Biochemist: The target is a DUF3168 domain-containing protein from Bacillus.

Its sequence is: MKKLIQGVHEMLIDCVGTPLNIDVFYREADEENIKLPYLVYNSQSDSSLYKYKEDFTFTVELWGIDEHYGLLDEATDRIKKCINDNILHDCCSPLLVSSRFVSRMDVPVEDQRLRSKEVRFRVSYYE

The starting minibinder is: HLTKKEKKAQEKRFRKEIKKLRRRIINLRNAVRRGGEKKDLLREFERIQKSLIRLGHRVNASGALELLMRVFELMNMALEVLEMINQ

Predicted structure:
Amino acid sequence: MKKLIQGVHEMLIDCVGTPLNIDVFYREADEENIKLPYLVYNSQSDSSLYKYKEDFTFTVELWGIDEHYGLLDEATDRIKKCINDNILHDCCSPLLVSSRFVSRMDVPVEDQRLRSKEVRFRVSYYE
Amino acid sequence: HLTKKEKKAQEKRFRKEIKKLRRRIINLRNAVRRGGEKKDLLREFERIQKSLIRLGHRVNASGALELLMRVFELMNMALEVLEMINQ
């Protein structure tokens, strides 16, 4: 697997998973055995016009119930802080990686008992 | 591993290398604007890019995050010049 994804996973564990006791999954959570709250994230490659730089958008989905609302907000704040403090650079070393926060939003959910938040950030990898 | 004095000297050398590479990128951009031969422009770009990557790894290993951000800025600037060459 790519060292970039490993570094992003480590950052999410360090910034959110461990301190807030939130399970962290790449691409898919095991829906049959999942406990709320949880975090699932995915990546999308945005550009490869030039072989010297790859750009990715990471989308993080946070899931919980009403009682987790404050916890999910804290998770979002922690992700933004870790990105702005360049923690990803440390987690991805020795890769040359930069990152920036893009957005956060509350996601409407059909089941009124569920709460969902989305965070997006960009990652650039230079080679 | 390095003392404070050695680290300060290393960062001073990095700043000089960054300044030199910035000048090379600007000179390349000017050569593109003057209509230089594309083959020569691409060759100089490749030399600059290789130097930027090498400097980036050295700066990254030193822990000088502020300087690493400056190296990334130069990398993006050089890629903008590459786009100009390929127009």
């Amino acid at each position: 697997m790519k060292k970039l994804i490993q570094g992003v996973h480590e950052m999410l564990i360090d910034c959110v998973g461990t301190p807030l006791n939130i399970d962290v999954f790449y691409r898919e959570a095991d829906e049959e055995n999942i406990k709320l709250p949880y975090l699932v994230y995915n990546s999308q490659s945005d550009s490869s016009l030039y072989k010297y730089k790859e750009d990715f958008t990471f989308t993080v989905e946070l899931w919980g119930i009403d009682e987790h609302y404050g916890l999910l907000d804290e998770a979002t704040d922690r992700i933004k802080k870790c990105i702005n403090d360049n923690i990803l650079h440390d987690c991805c070393s020795p890769l040359l990686v930069s990152s920036r926060f893009v957005s956060r939003m509350d996601v409407p959910v059909e089941d009124q008992r569920l709460r969902s938040k989305e965070v997006r950030f960009r990652v650039s990898y230079y080679e | 591993h390095l003392t404070k004095k050695e680290k300060k000297a290393q960062e001073k050398r990095f700043r000089k290398e960054i300044k030199k590479l910035r000048r090379r990128i600007i000179n390349l951009r000017n050569a593109v604007r003057r209509g230089g031969e594309k083959k020569d422009l691409l060759r100089e770009f490749e030399r600059i890019q290789k130097s930027l990557i090498r400097l980036g790894h050295r700066v990254n290993a030193s822990g000088a995050l502020e300087l690493l951000m400056r190296v990334f800025e130069l990398m993006n600037m050089a890629l903008e010049v590459l786009e100009m060459i390929n127009q």

Structural biologist: Every structure and outcome we discuss is computed, and none is measured.

Biochemist: True or false: relative to the starting binder, G56Q/F72K/L82Y/N86W would favor binding.

Structural biologist: False; it is predicted to disfavor binding strongly. The binder's Phe72 normally lies against the target's Leu96, Val97, Ser98 and Tyr126, and a charged lysine plausibly suits that largely nonpolar patch poorly. But the variant has no reliable pose, and any of the four swaps could be responsible.

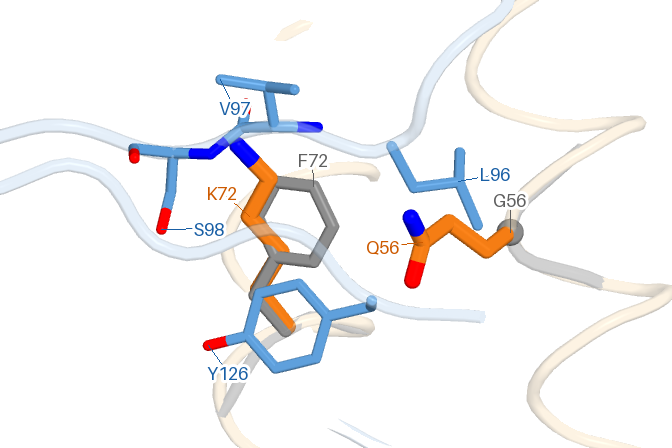
F72K and G56Q overlaid on the starting pose near target Leu96, Val97, Ser98 and Tyr126, with old side chains gray, new ones orange and target residues blue. These views use one predicted model apiece and draw its polar contacts as dashes; the text goes by what most predictions agree on, which may be fewer bonds.

Biochemist: Does L82I improve affinity?

Structural biologist: No, predicted affinity drops sharply. Leu82, on the binder's third helix, rests against the target's Tyr50 and Tyr52. Isoleucine is just as hydrophobic but branches closer to the backbone, so shape probably matters here, though there is no dependable pose to confirm it.

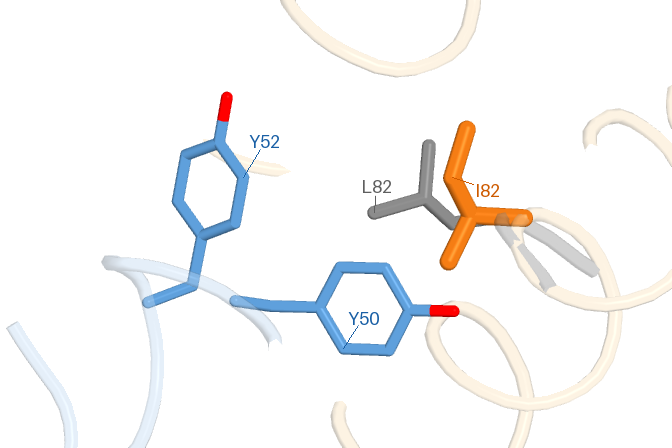
L82I overlaid on the starting pose beside target Tyr50 and Tyr52.

Biochemist: Would you expect F45W/E46N/L79V/L82M to destabilise the complex?

Structural biologist: Yes, it is likely destabilised a great deal. The binder's Trp45 and Val79 keep their predecessors' partners. However, Asn46 loses the hydrogen bond and packing that Glu46 has with the target's Tyr52, and Met82 touches only Tyr50. A looser hold on Tyr52 may explain the result.

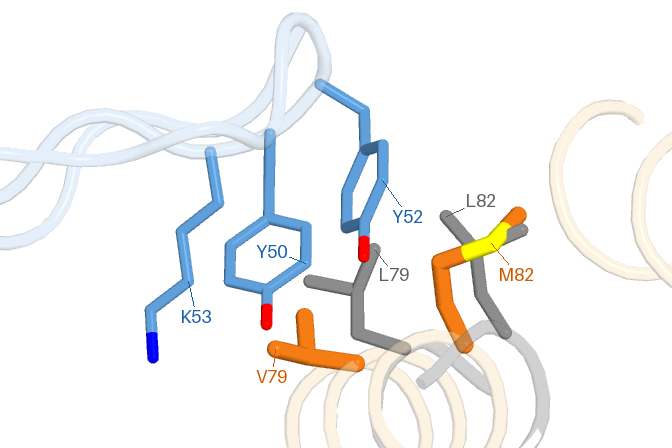
L79V and L82M with target Tyr50, Tyr52 and Lys53.

Biochemist: True or false: E46Y on its own would favor binding.

Structural biologist: False; binding is predicted to be much weaker. The variant cannot be placed with confidence. The swap removes a second-helix carboxylate that can accept a hydrogen bond from the target's Tyr52 hydroxyl, and I infer that a bulky ring is a poor substitute.

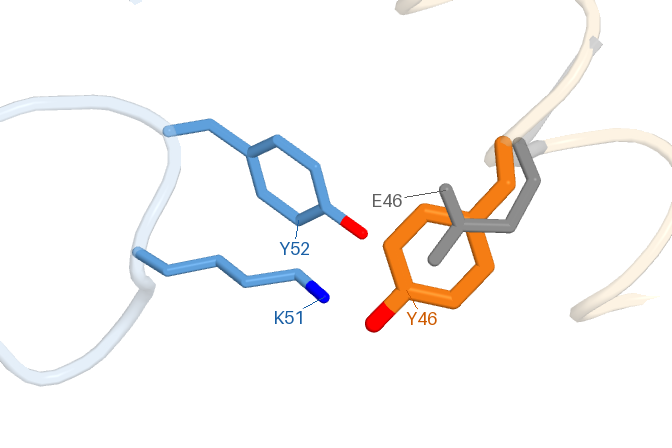
E46Y overlaid on the starting pose near target Lys51 and Tyr52.

Biochemist: Is affinity any better with E83F?

Structural biologist: No, computed affinity falls. Glu83, near the binder's C-terminus, leans on the target's Tyr50, whereas phenylalanine finds no lasting partner. The binder's Asn76 also stops packing against the target's Tyr126. A ring placed near a tyrosine does not necessarily stack on it.

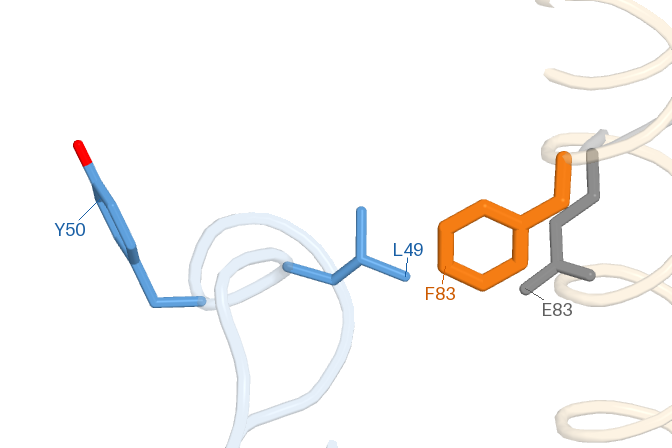
E83F with target Leu49 and Tyr50.

Biochemist: Would E46A/L68I/M75I/N76Y destabilise the complex?

Structural biologist: Yes, the prediction is a far less stable complex. In the starting binder, Glu46 hydrogen-bonds to the target's Tyr52, Leu68 meets His89, Met75 meets Tyr126, and Asn76 hydrogen-bonds to both Lys53 and Tyr126. All four change at once and no credible pose emerges, so I cannot divide the blame.

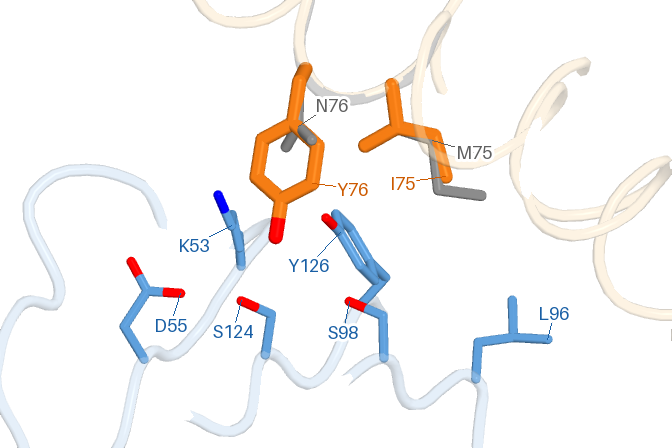
N76Y and M75I overlaid on the starting pose near target Lys53, Leu96, Ser98 and Tyr126.

Biochemist: True or false: F72L would favor binding.

Structural biologist: False; predicted binding is about the same. The smaller leucine retains the target's Ser98 and Tyr126 while giving up Leu96 and Val97. A nonpolar side chain seems sufficient here, even without a ring. With no clear gain, Phe72 stays.

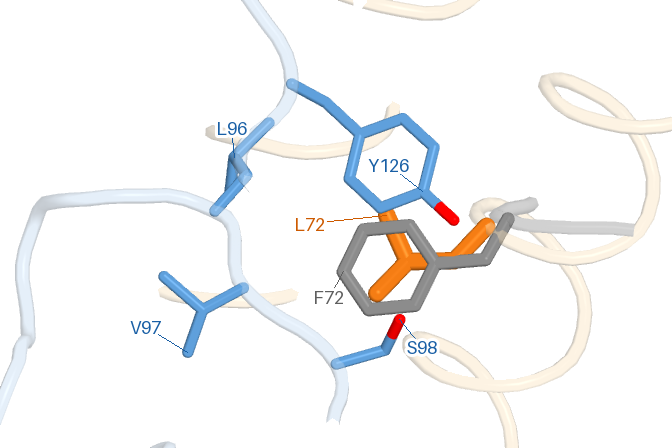
F72L with target Leu96, Val97, Ser98 and Tyr126.

Biochemist: Does I53F raise affinity?

Structural biologist: No, modelled affinity is roughly steady. Ile53, on the binder's second helix, touches the target's last two residues, Tyr126 and Glu127. Phenylalanine keeps Glu127 and exchanges Tyr126 for Leu96, apparently an even trade. The starting design is still the current lead.

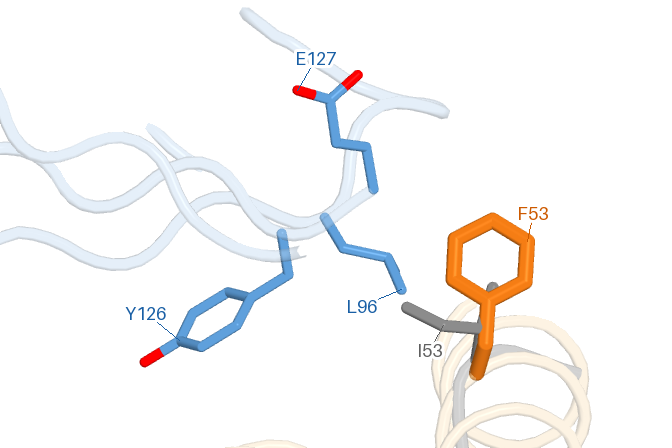
I53F with target Leu96, Tyr126 and Glu127.

Biochemist: Would you expect Q49W to destabilise the complex?

Structural biologist: No, it is likely stabilised substantially. Gln49, also on the second helix, touches only the target's Tyr52. Tryptophan keeps that contact, reaches Tyr126 and hydrogen-bonds to the backbone of Glu127. Its broad indole ring, which carries an NH donor, seems well suited to linking the target's tyrosine loop with its C-terminus. The binder's Leu79 also picks up the target's Leu49. This variant becomes the current lead.

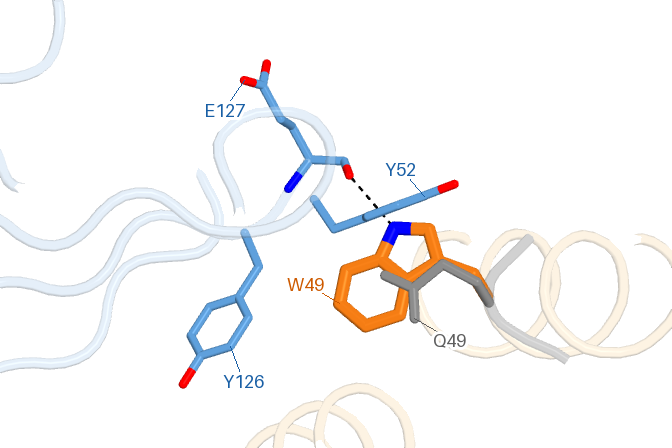
Q49W with target Tyr52, Tyr126 and Glu127.

Biochemist: True or false: relative to the current lead, N76D would favor binding.

Structural biologist: False; binding is expected to be essentially unaffected. Aspartate preserves the hydrogen bond and packing with the target's Tyr126, and turns the hydrogen bond to Lys53 into a salt bridge. The cost of stripping water from a charge may cancel that benefit. Asn76 stays.

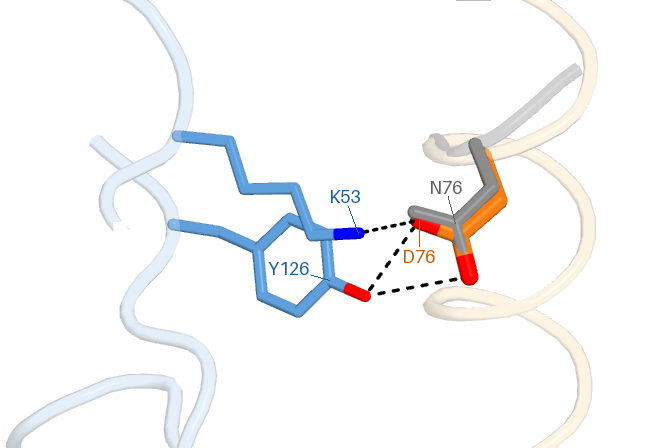
N76D with target Lys53 and Tyr126.

Biochemist: Does M69E improve affinity?

Structural biologist: No, predicted affinity hardly moves. Met69, on the binder's third helix, lies against the target's Asn86, and glutamate only grazes it. That methionine contact seems to contribute little, and the swap is not kept at this step.

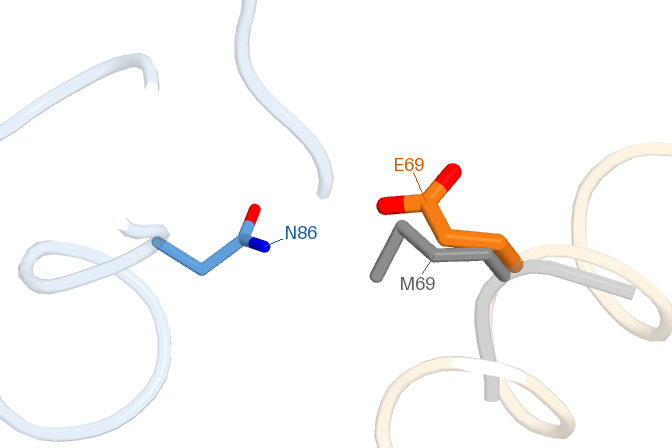
M69E with target Asn86.

Biochemist: Would I53V/L68F/N76H/E83D destabilise the complex?

Structural biologist: Yes, it is likely much less stable. The binder's Phe68 adds the target's Leu96 to its His89 contact, but Val53 pulls back from Tyr126 and barely reaches Glu127, while Asp83 has no steady partner. The binder's His76 loses the hydrogen bonds to the target's Lys53 and Tyr126. The losses around Tyr126 may outweigh the added packing, though no single swap is isolated.

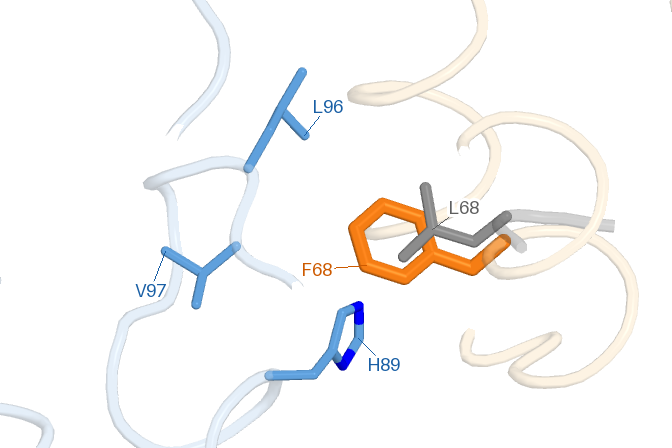
L68F with target His89, Leu96 and Val97.

Biochemist: True or false: F45P/E46R/L82V/E83D would favor binding.

Structural biologist: False; it is predicted to disfavor binding heavily. The binder's Phe45, Glu46 and Leu82 all touch the target's Tyr52 in the current lead, and proline is also liable to distort the second helix. Disrupting that cluster is a reasonable guess, but the variant yields no trustworthy pose.

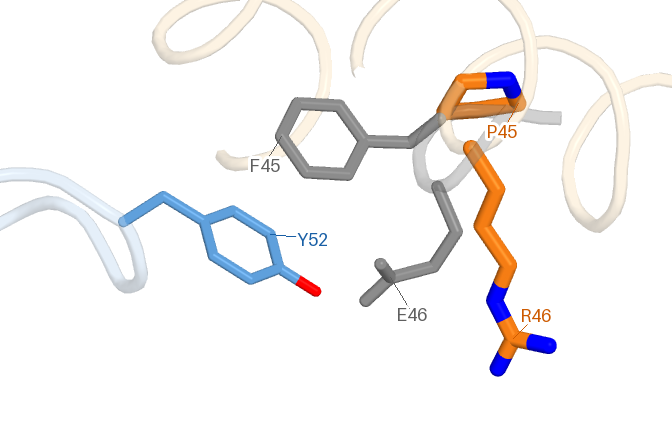
E46R and F45P with target Tyr52.

Biochemist: Is affinity higher with G56Y/L65I/N76L/E83H?

Structural biologist: No, computed affinity is far lower. The binder's Gly56 sits just within reach of the target's Leu96, where a tyrosine might be crowded, and a leucine side chain cannot reproduce Asn76's hydrogen bonds. Both explanations are tentative, since the binding mode is unresolved and two other residues change as well.

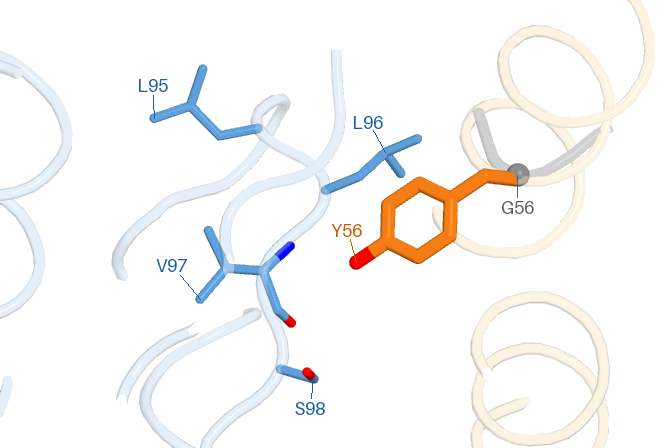
G56Y overlaid on the current lead's pose near target Leu95, Leu96, Val97 and Ser98.

Biochemist: Would you expect F45Y/E46R/L68M/L79P to destabilise the complex?

Structural biologist: Yes, it is likely destabilised severely. The binder's Tyr45 and Met68 hold on to the target's Tyr52 and His89, respectively. Arg46, though, loses the hydrogen bond to Tyr52 and merely brushes it. The binder's Pro79 keeps the target's Lys53 but lets go of Leu49 and Tyr52, and may kink the third helix. Again, a weaker grip on Tyr52 is a plausible contributor.

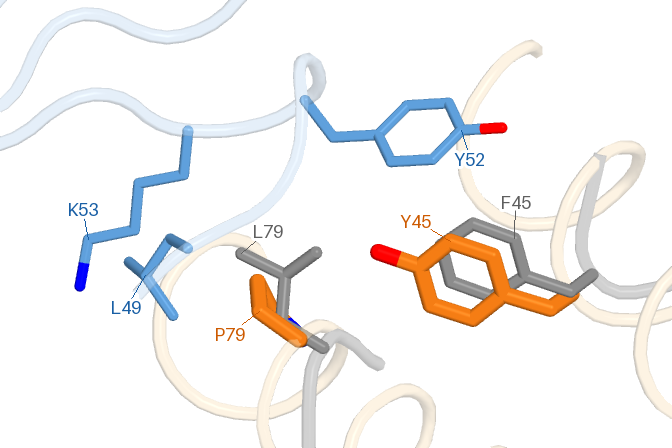
L79P and F45Y with target Leu49, Tyr52 and Lys53.

Biochemist: True or false: L79H would favor binding.

Structural biologist: False; modelled binding is little changed. Histidine keeps the target's Lys53 and trades Leu49 and Tyr52 for Tyr50, which the binder's Leu82 now touches too. The binder's Asn60 slips off the target's Leu96. Gains and losses appear to balance, so Leu79 stays.

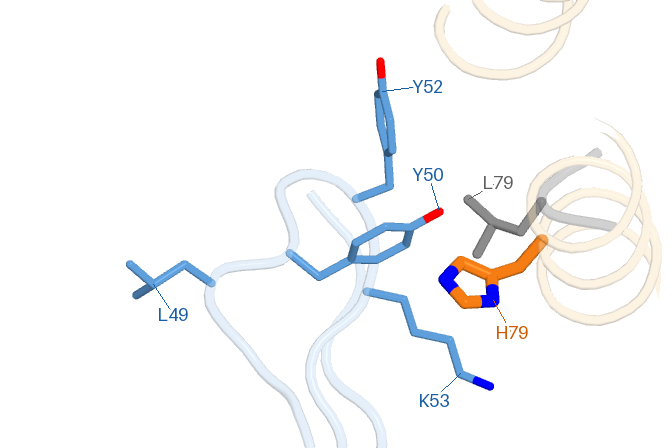
L79H with target Leu49, Tyr50, Tyr52 and Lys53.

Biochemist: Does R54K/H57K/L65K/M69E improve affinity?

Structural biologist: Yes, predicted affinity improves. The binder's Leu65 simply packs against the target's Asn86 and His89, whereas Lys65 packs on Asn86, hydrogen-bonds to its backbone and forms a salt bridge with Asp90. The binder's Glu69 now touches Asn86 and hydrogen-bonds to His89, which Phe72 also reaches. Lys57 keeps the contact with the target's Leu96, and binder position 54 still has no steady partner.

Charged side chains seem to suit this polar stretch of the target. M69E alone makes little difference, so it may depend on its new neighbors, but no one swap can take the credit. All four carry forward into the current lead.

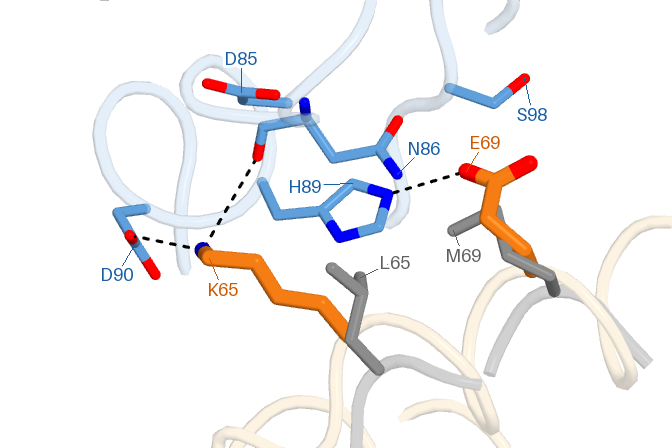
L65K and M69E with target Asp85, Asn86, His89, Asp90 and Ser98.

Biochemist: Which design is best overall?

Structural biologist: The one carrying Q49W/R54K/H57K/L65K/M69E. It is predicted to bind far better than the starting design, and its interface is modelled with confidence.

Its sequence is: HLTKKEKKAQEKRFRKEIKKLRRRIINLRNAVRRGGEKKDLLREFERIWKSLIKLGKRVNASGAKELLERVFELMNMALEVLEMINQ

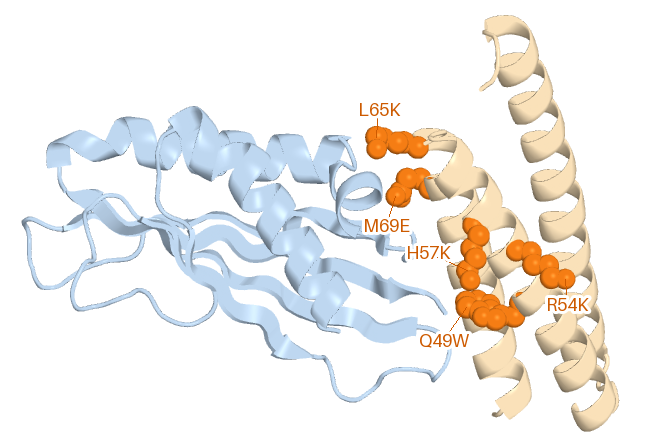
The whole final complex, with the target pale blue, the binder pale orange and side chains that differ from the start as orange spheres.

Biochemist: So what does this target want from a binder?

Structural biologist: The predictions favor enclosing the target's Tyr52 with the binder's Phe45, Glu46, Trp49, Leu79 and Leu82. Tryptophan at 49, which also hydrogen-bonds to the target's Glu127 backbone, gives the clearest single gain. Glutamate at 46 and leucine at 82 are worth preserving, since every variant that replaces either fares much worse.

Around the target's Tyr126 and Leu96, they favor nonpolar side chains at binder positions 53, 72 and 75, with some latitude in size at the first two. Binder position 76 suits a small polar residue, asparagine or aspartate, that links the target's Lys53 and Tyr126. Against the target's Asn86, His89 and Asp90, the favored arrangement is the binder's Lys65 and Glu69, with Leu68 packing alongside.

They disfavor tyrosine at binder position 46, isoleucine at 82 and phenylalanine at 83. Prolines in the contacting helices, larger residues at 56, lysine at 72 and replacements that lose the hydrogen bonds at 76 also look best avoided, although that evidence comes only from combined swaps.